Scientist: The site on this NAD(P)H-hydrate epimerase from Planctomycetota is crowded with arginines and interspersed with aspartates. How does a small protein settle onto so much charge when water competes for every polar group?

The target sequence is: MTELMLTRDQVRLVDRLAVERFGLTGLVLMENAGRSAAEIIRRCFPRCSAARIVCGSGNNGGDGCVIARHLHNAGWQVEVLAAGRRDRFSHDAAVNLGIVEAIRLPRLCTAEVEAQIEWVRRRTSDEAVLVDALLGTGFSGQVRADAAALIDALNRAPRAAVVAVDVPSGLDCQTGQPSNATVRADLTITFVANKSGLLEASAAPFVGRIEVADIGVPRQLIADVAAGRG

The starting 76-residue minibinder is: MKAFFKDEDELYDYVEKNLKIMKEKAKKLGDKEFLKKIEIQEEMFEELKEDGNANELFDEFWDFMVYPFKDFLKKN

Co-folded model of the target and the binder:
Amino acid sequence: MTELMLTRDQVRLVDRLAVERFGLTGLVLMENAGRSAAEIIRRCFPRCSAARIVCGSGNNGGDGCVIARHLHNAGWQVEVLAAGRRDRFSHDAAVNLGIVEAIRLPRLCTAEVEAQIEWVRRRTSDEAVLVDALLGTGFSGQVRADAAALIDALNRAPRAAVVAVDVPSGLDCQTGQPSNATVRADLTITFVANKSGLLEASAAPFVGRIEVADIGVPRQLIADVAAGRG
Amino acid sequence: MKAFFKDEDELYDYVEKNLKIMKEKAKKLGDKEFLKKIEIQEEMFEELKEDGNANELFDEFWDFMVYPFKDFLKKN
Repeated sequence: MTELMLTRDQVRLVDRLAVERFGLTGLVLMENAGRSAAEIIRRCFPRCSAARIVCGSGNNGGDGCVIARHLHNAGWQVEVLAAGRRDRFSHDAAVNLGIVEAIRLPRLCTAEVEAQIEWVRRRTSDEAVLVDALLGTGFSGQVRADAAALIDALNRAPRAAVVAVDVPSGLDCQTGQPSNATVRADLTITFVANKSGLLEASAAPFVGRIEVADIGVPRQLIADVAAGRG
Repeated sequence: MKAFFKDEDELYDYVEKNLKIMKEKAKKLGDKEFLKKIEIQEEMFEELKEDGNANELFDEFWDFMVYPFKDFLKKN
């Protein structure tokens, strides 16, 4: 059976039509994505009980905030870096960062790259899973200097493993080409379907093992979009 | 992006037009919080347009402007 694979535009279309045709809002999809990813992390790293989660200001960072809450609820020691201006977080990401704040998870929200790098470098536990939720499927081209410095710090940080949410930050999910700075993950948890770039030979050093998380989108919608019927 | 817009210029024009519409409505209603959010989005729009990052702009504009503000537009 051929494994399902979607382009960037097809994933966007699935997301939009899930809302328009079925009322599956972005917050619902983000909750399912983060819950499913947290379950996969626990399964893949059963000896770990700590996570350090790096969230960008877009929806990938929102997924990271949901992961943080679910790992926390499962008894993990969780810390969150929200890398960016608080007022630039997307609506859904801001909602889930707000929940992280309300439950008082250890977190730092800052746009100052030096503070971000210091947070990432801080040794807390060799058993901590480092979760990359900085950049997702919307990324192409080159990473800006501040984000590149943060990605470089992520690649050097002490950790038990690196998990990329959706796509390793700095990797083009369409072409599989690494950029000037690309996260090297041990596990990539991607949503809805695999993306063509993740399977390219050029992506192999960065994606590690790939898991496809089910986020509850109706399977008929996914099939229609993949077949060009969407 | 081609599923939604012919090219990057069509996307930029769409975003710019809608930001102007939302800004005028926020001013008319005296909604200072909404106006501030629109102004932040304008900053992001100019930065992403200068960098040529249409994929990021598409995703940010869609999530920021289309779904969260549908009820605002209905109410007003």

Colleague: An arginine can pair with a carboxylate, donate hydrogen bonds or lie against a nonpolar side chain, so there are several options. All the structures and binding effects here come from computer prediction, and none is measured.

Scientist: Round one is Y67N. The binder's Tyr67, in its third helix, rests against target Val19. What happens?

Colleague: The change is predicted to weaken binding, and the variant has no reliable placement on the target. Asparagine may be too small to replace the ring's packing surface. The starting sequence remains the working design.

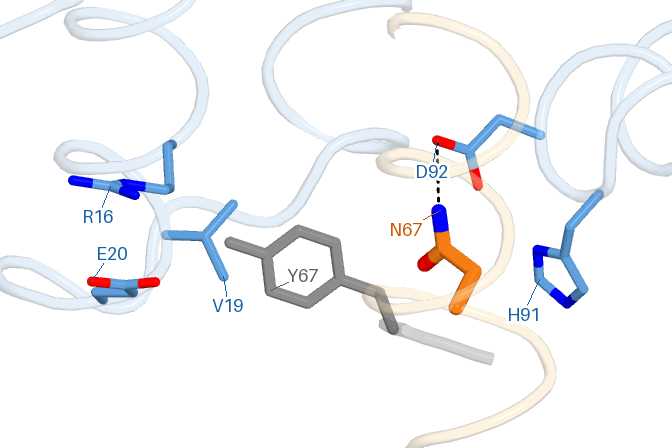
Y67N near target Val19, His91 and Asp92, with the old side chain in gray, the new one in orange and target residues in blue. Here and below, any dashes link polar atoms that lie close in one sampled model; some don't hold up in repeat predictions, and the text doesn't count them.

Scientist: Round two combines M44Q, N53Q, D63H and P68Q. Binder Met44 lies against target Arg88, Asn53 grazes Ser140, Asp63 hydrogen-bonds to the target's Asn59, and Pro68 touches His91.

Colleague: Predicted affinity decreases sharply, so the set is dropped. The docking is too uncertain to show new contacts. Making two nonpolar contacts polar could be costly, but any of the four might be responsible.

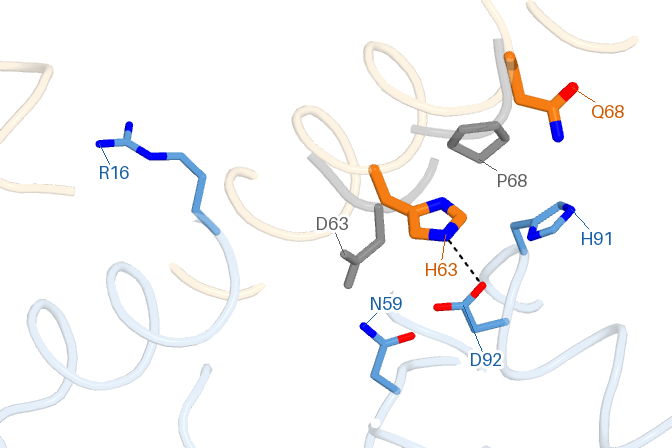
D63H and P68Q with target Arg16, Asn59, His91 and Asp92.

Scientist: Round three brings M1Q, F4Y, N55P and W62Y. Binder Met1 makes a backbone hydrogen bond with target Asp9, Phe4 meets Arg12, Leu13 and Arg16, and Trp62 also meets Arg16. Binder Asn55 hydrogen-bonds to Arg12 and Ser140 while touching Arg8 and Gly138.

Colleague: The calculation strongly disfavors this set and finds no dependable pose. Proline lacks asparagine's hydrogen-bonding amide and can strain a helix, which makes it a suspect, though its effect isn't isolated.

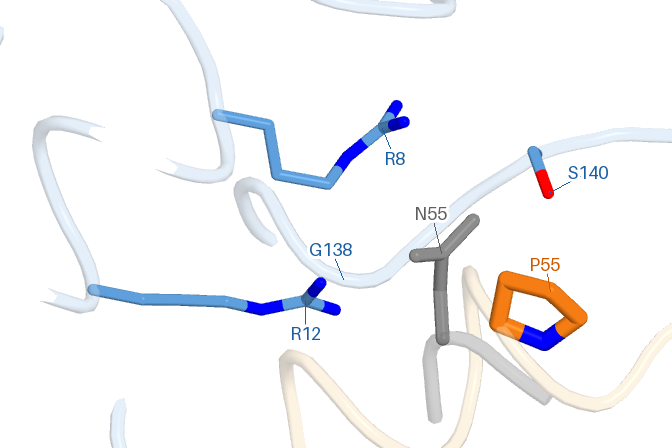
N55P, laid onto the earlier design's pose, with target Arg8, Arg12, Gly138 and Ser140.

Scientist: Round four is E43Y. In the binder's second helix, Glu43 forms salt bridges with target Arg85 and Arg88.

Colleague: That is predicted to be damaging, and the binder's position becomes uncertain. Tyrosine can stack against arginine, but it probably cannot substitute for a negative charge shared between these two. Glu43 stays.

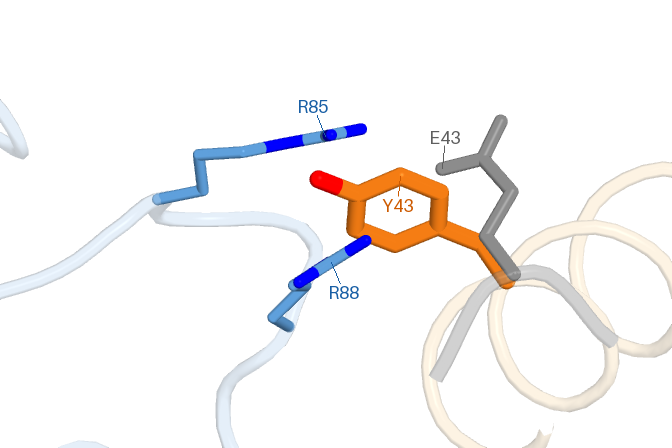
E43Y, laid onto the earlier design's pose, with target Arg85 and Arg88.

Scientist: What about D59V in round five? Binder Asp59, in the third helix, pairs with target Arg12.

Colleague: This single change is predicted to weaken binding greatly, leaving no trustworthy model of the complex. Valine removes the charge, and its branched side chain suits helices poorly. I infer that Arg12 needs its acidic partner.

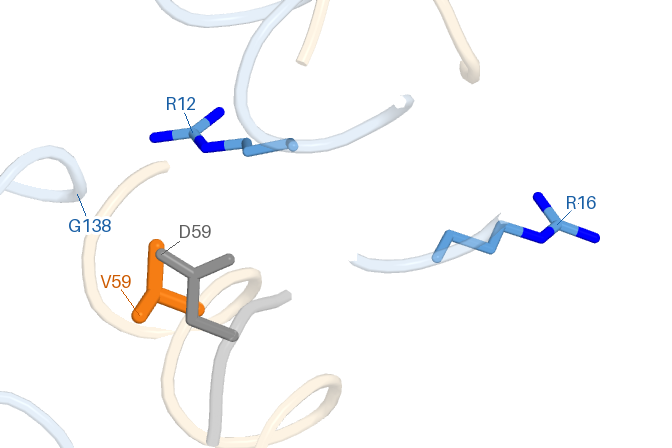
D59V with target Arg12, Arg16 and Gly138.

Scientist: Round six pairs F58W with D59N. Both binder positions meet target Arg12, Phe58 through packing and Asp59 through its salt bridge.

Colleague: Predicted affinity falls steeply, again without a settled pose. Asparagine keeps roughly the shape of aspartate but is neutral, so this fits the valine result. The bulkier tryptophan could also be at fault. Neither is kept.

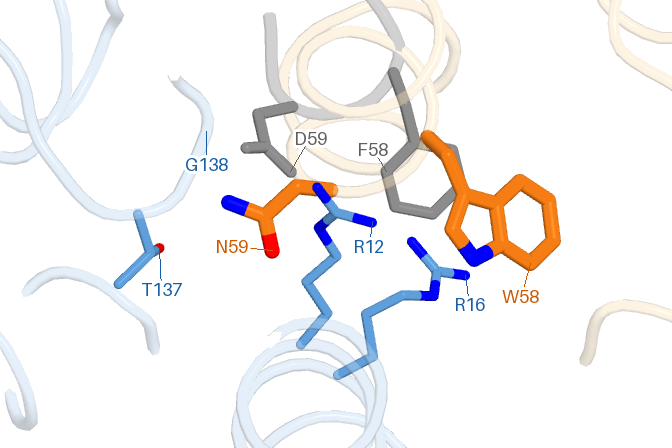
F58W and D59N with target Arg12, Arg16, Thr137 and Gly138.

Scientist: Round seven tries I40K and D51E in the second helix. Binder Ile40 touches target Asp87, and Asp51 forms a salt bridge with Arg144.

Colleague: The pair is strongly disfavored by the calculation and cannot be placed reliably. Lysine might have paired with Asp87, but it also adds positive charge near an arginine-rich patch. Glutamate keeps the charge while altering its reach. The two effects can't be separated.

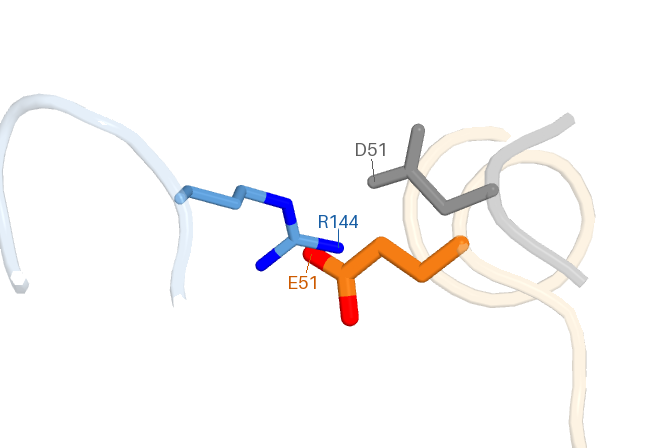
D51E, laid onto the earlier design's pose, with target Arg144.

Scientist: Round eight is E43D with N55Q. Binder Glu43 bridges target Arg85 and Arg88, while Asn55 hydrogen-bonds to Arg12 and Ser140.

Colleague: They are predicted to be very damaging, and no clear docking emerges. Both keep their functional groups, but one side chain shortens by a carbon and the other lengthens. That suggests reach matters at one or both positions.

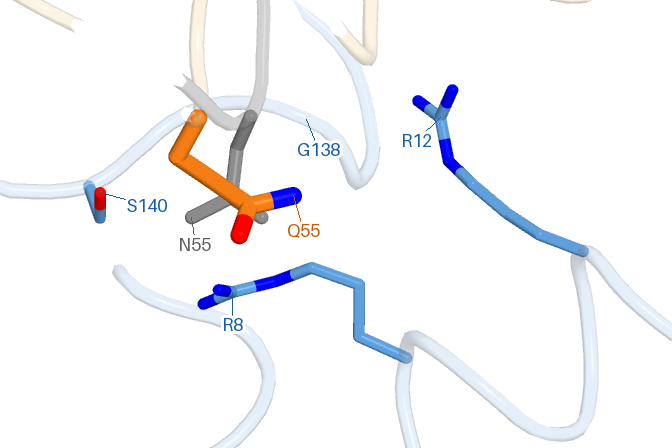
N55Q with target Arg8, Arg12, Gly138 and Ser140.

Scientist: Round nine has M44E, E56L, E60Q and P68H. Binder Met44 and Pro68 lie against target Arg88 and His91, respectively. Glu56 brushes Gly138 and Arg144, and Glu60 just reaches Gly58.

Colleague: Predicted affinity decreases, and the pose is too doubtful to explain why. Offering Arg88 another acid evidently doesn't make up for whatever else is lost. We still have the starting design.

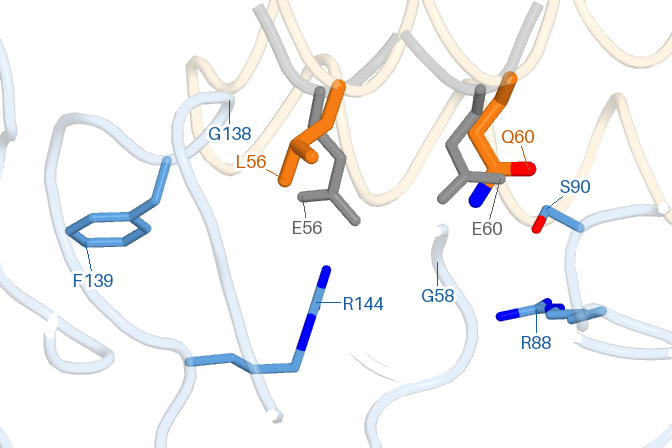
E56L and E60Q with target Gly58, Ser90, Gly138 and Arg144.

Scientist: Round ten changes the binder's N-terminal loop with K2G and A3L. Lys2 makes a backbone hydrogen bond with target Asp9, and Ala3 sits against the same residue.

Colleague: The pair is predicted to strengthen binding and enters the working design. Gly2 only skims Asp9, while Leu3 both packs against it and makes a backbone hydrogen bond. Farther away, binder Tyr67 gains a hydrogen bond to target Asp92. Binder Asp63 trades the target's Asn59 for the backbone of His91, though it also comes near the like-charged Asp92. A flexible glycine beside a larger leucine may let the binder seat differently, but neither earns the credit alone.

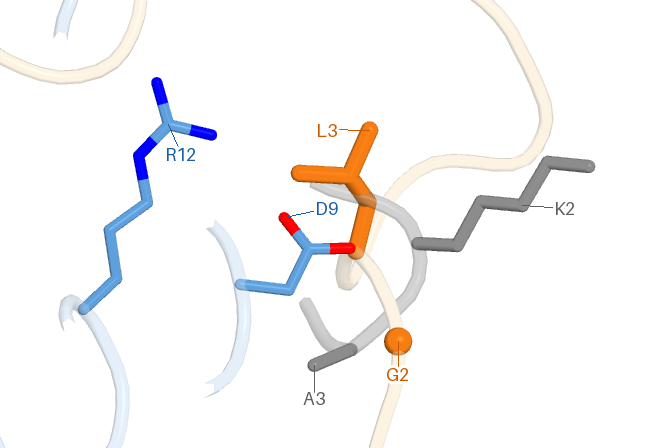
K2G and A3L with target Asp9 and Arg12.

Scientist: Round eleven is E47Y, D51E, N55L and E56D. Binder Glu47 pairs with target Arg88, and Asp51 with Arg144. Asn55 bonds to Arg12 and Ser140, and Glu56 now has a backbone-to-backbone hydrogen bond with Gly138.

Colleague: A large loss of affinity is predicted, with no credible pose, so none is adopted. Removing a salt bridge together with Asn55's polar group is a plausible cause.

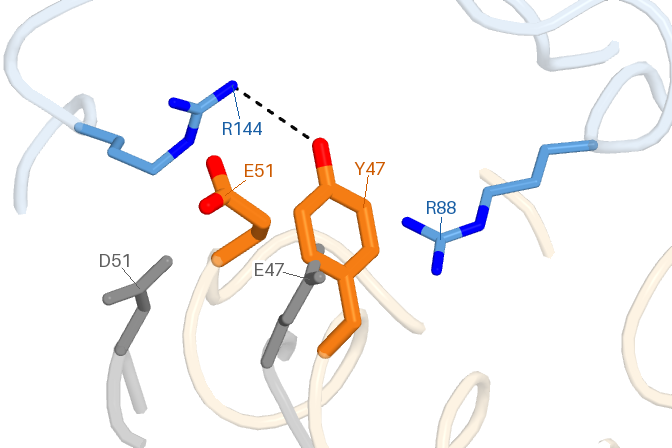
E47Y and D51E with target Arg88 and Arg144.

Scientist: Round twelve combines L48F, D51S, E60S and V66K. Binder Leu48 grazes target Arg144, while Asp51 packs and pairs with it. Glu60 lightly touches Gly58 and Ser90, and Val66 has no lasting target contact.

Colleague: Predicted affinity increases greatly, and all four are carried forward. Ser51 still touches Arg144, without the salt bridge, while Phe48, Ser60 and Lys66 make no consistent target contact. Binder Phe4 picks up target Asp9, Tyr67 loses some packing on Asp92, and Asp63 no longer sits close to Asp92. Less repulsion between those acids may help, but the contacts don't explain so large a gain. The Asp51 salt bridge is dispensable, at least in this combination.

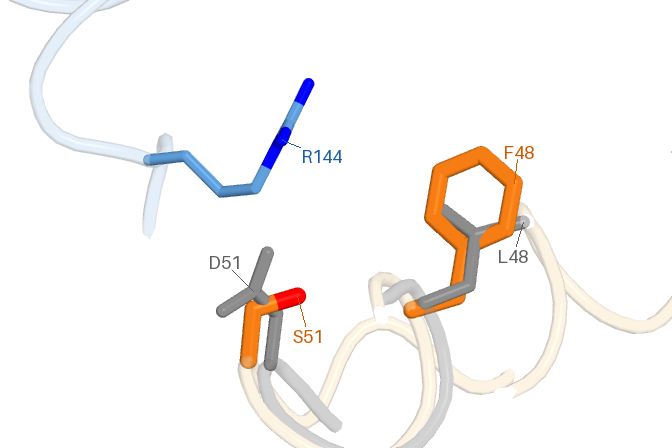
L48F and D51S with target Arg144.

Scientist: Round thirteen is M44Q, N55M, E56F and Y67R. Binder Met44 rests on target Arg88, Asn55 bonds to Arg12 and Ser140, and Glu56 holds Gly138 through the backbone. Tyr67 now lies against His91 and hydrogen-bonds to Asp92.

Colleague: This set is predicted to weaken binding severely and is discarded. The complex is too uncertain to inspect. Every replacement of Asn55 so far has accompanied a large predicted loss, though always alongside other changes.

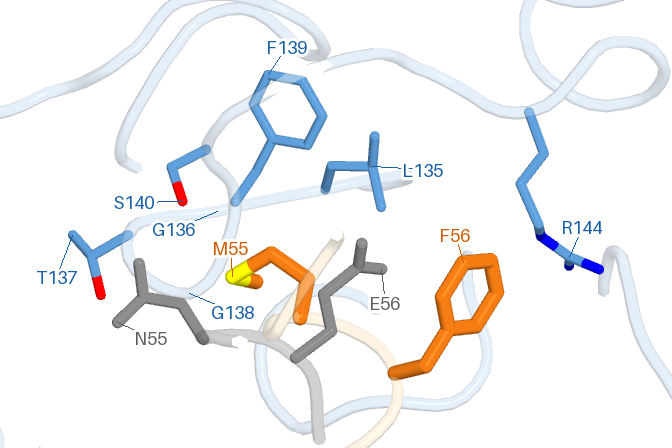
N55M and E56F, laid onto the earlier design's pose, with target Gly138, Phe139, Ser140 and Arg144.

Scientist: Round fourteen is K23R, in the binder's first helix. Lys23 has no regular contact with the target.

Colleague: Predicted affinity is essentially unchanged. Arg23 makes no lasting contact either, as one might expect when the same charge is kept away from the interface. The working design retains lysine.

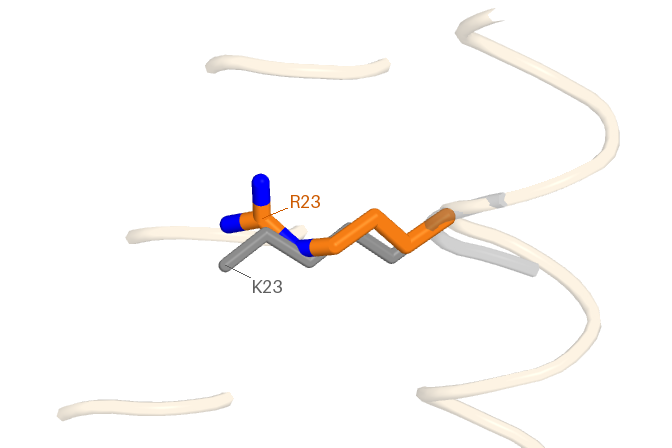
K23R, with no target residue close enough to be drawn.

Scientist: And E56Q in round fifteen? Binder Glu56 has that backbone hydrogen bond with target Gly138.

Colleague: It is predicted to be tolerated, with no real gain, so Glu56 stays. Gln56 preserves the bond and adds contact with target Phe139. A bond between backbones needs no side-chain charge, which probably explains the tolerance.

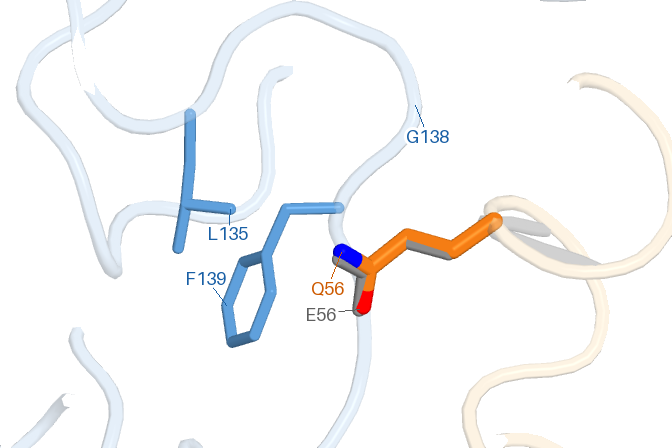
E56Q with target Leu135, Gly138 and Phe139.

Scientist: Round sixteen is F45K. Phe45, in the binder's second helix, makes no sustained contact with the target.

Colleague: The calculation favors it, and Lys45 joins the working design. The lysine has no steady target partner either, so contacts don't account for the gain. An effect on how the binder's own helices sit is possible, but that is a guess.

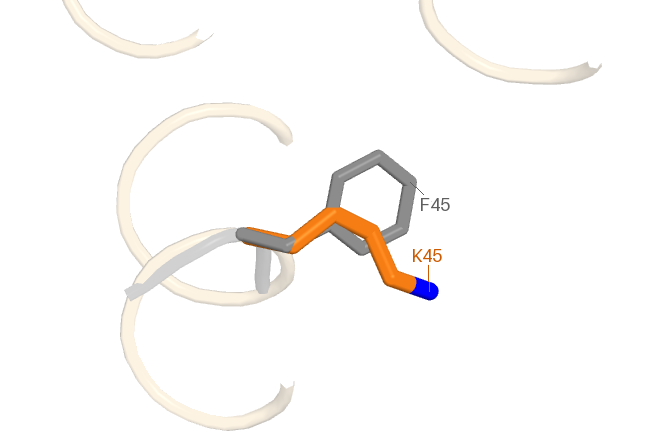
F45K, with no target residue close enough to be drawn.

Scientist: Round seventeen is N18Q. Binder Asn18, in the first helix, also lacks a steady target contact.

Colleague: The predicted effect is about neutral, and the change isn't kept. Gln18 likewise stays clear of the interface, so its extra carbon presumably matters little.

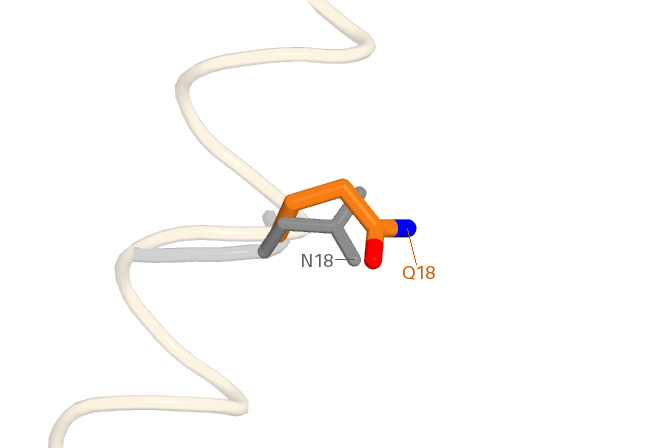
N18Q, with no target residue close enough to be drawn.

Scientist: Round eighteen is Y67E. Binder Tyr67 packs against target His91 and hydrogen-bonds to Asp92.

Colleague: The change is predicted to be highly damaging, so tyrosine stays. Glu67 still touches His91 but puts a negative charge beside Asp92. Elsewhere, binder Asn53 loses its hydrogen bonds to the backbone of target Ser140 and Gln142. Repulsion probably contributes, although neutral asparagine was also disfavored here, suggesting that the ring and its reach matter too.

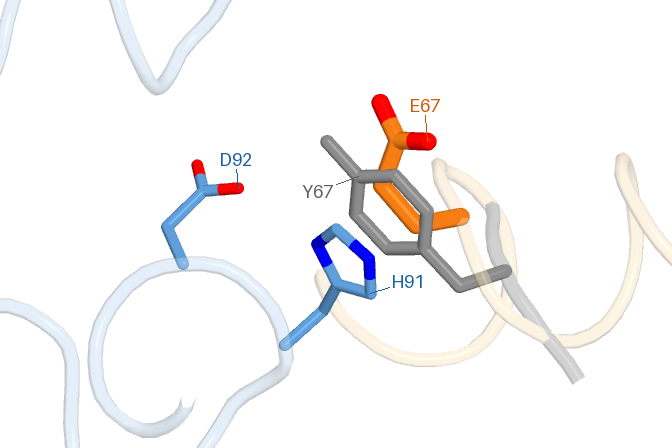
Y67E with target His91 and Asp92.

Scientist: Which design comes out best overall?

Colleague: The one from round sixteen, carrying K2G, A3L, F45K, L48F, D51S, E60S and V66K. It is predicted to bind far more strongly than the start, with a confidently modelled interface.

Its sequence is: MGLFFKDEDELYDYVEKNLKIMKEKAKKLGDKEFLKKIEIQEEMKEEFKESGNANELFDSFWDFMKYPFKDFLKKN

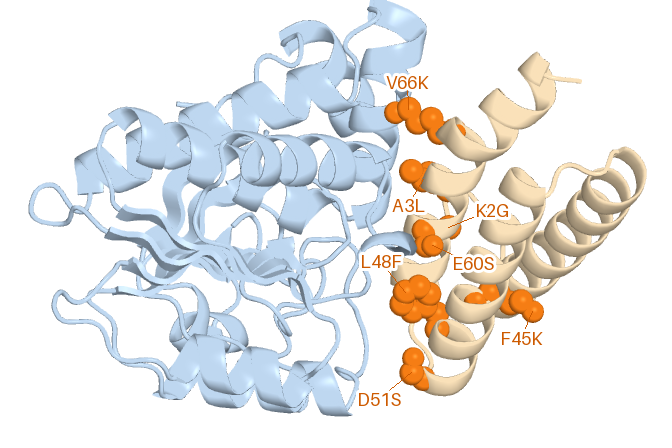
The whole final complex, with the target in pale blue, the binder in pale orange and side chains that differ from the start as orange spheres.

Scientist: So what does this target want from a binder?

Colleague: The predictions favor acids placed against particular arginines: binder Asp59 against target Arg12, and Glu43 against Arg85 and Arg88. They also favor an aromatic hydrogen-bond donor at binder position 67, beside target His91 and Asp92. Single changes support all three.

With less direct evidence, they favor keeping the binder's short amide Asn55 by target Arg12 and Ser140, Glu47 and Met44 by Arg88, and the rings of Phe4, Phe58 and Trp62 along Arg12 and Arg16. In the final model, binder Gly2 and Leu3 hold target Asp9 through backbone bonds. Binder Phe48, Ser51, Asn53 and Glu56 gather around target Arg144, with Asn53 and Glu56 also bonding to the neighboring loop's backbone.

The predictions argue against neutralizing binder positions 43 and 59, shrinking Tyr67, or placing an acid there next to target Asp92. Negative charge is favored only in particular places, since the largest predicted gain comes from a set of changes that removes two acids.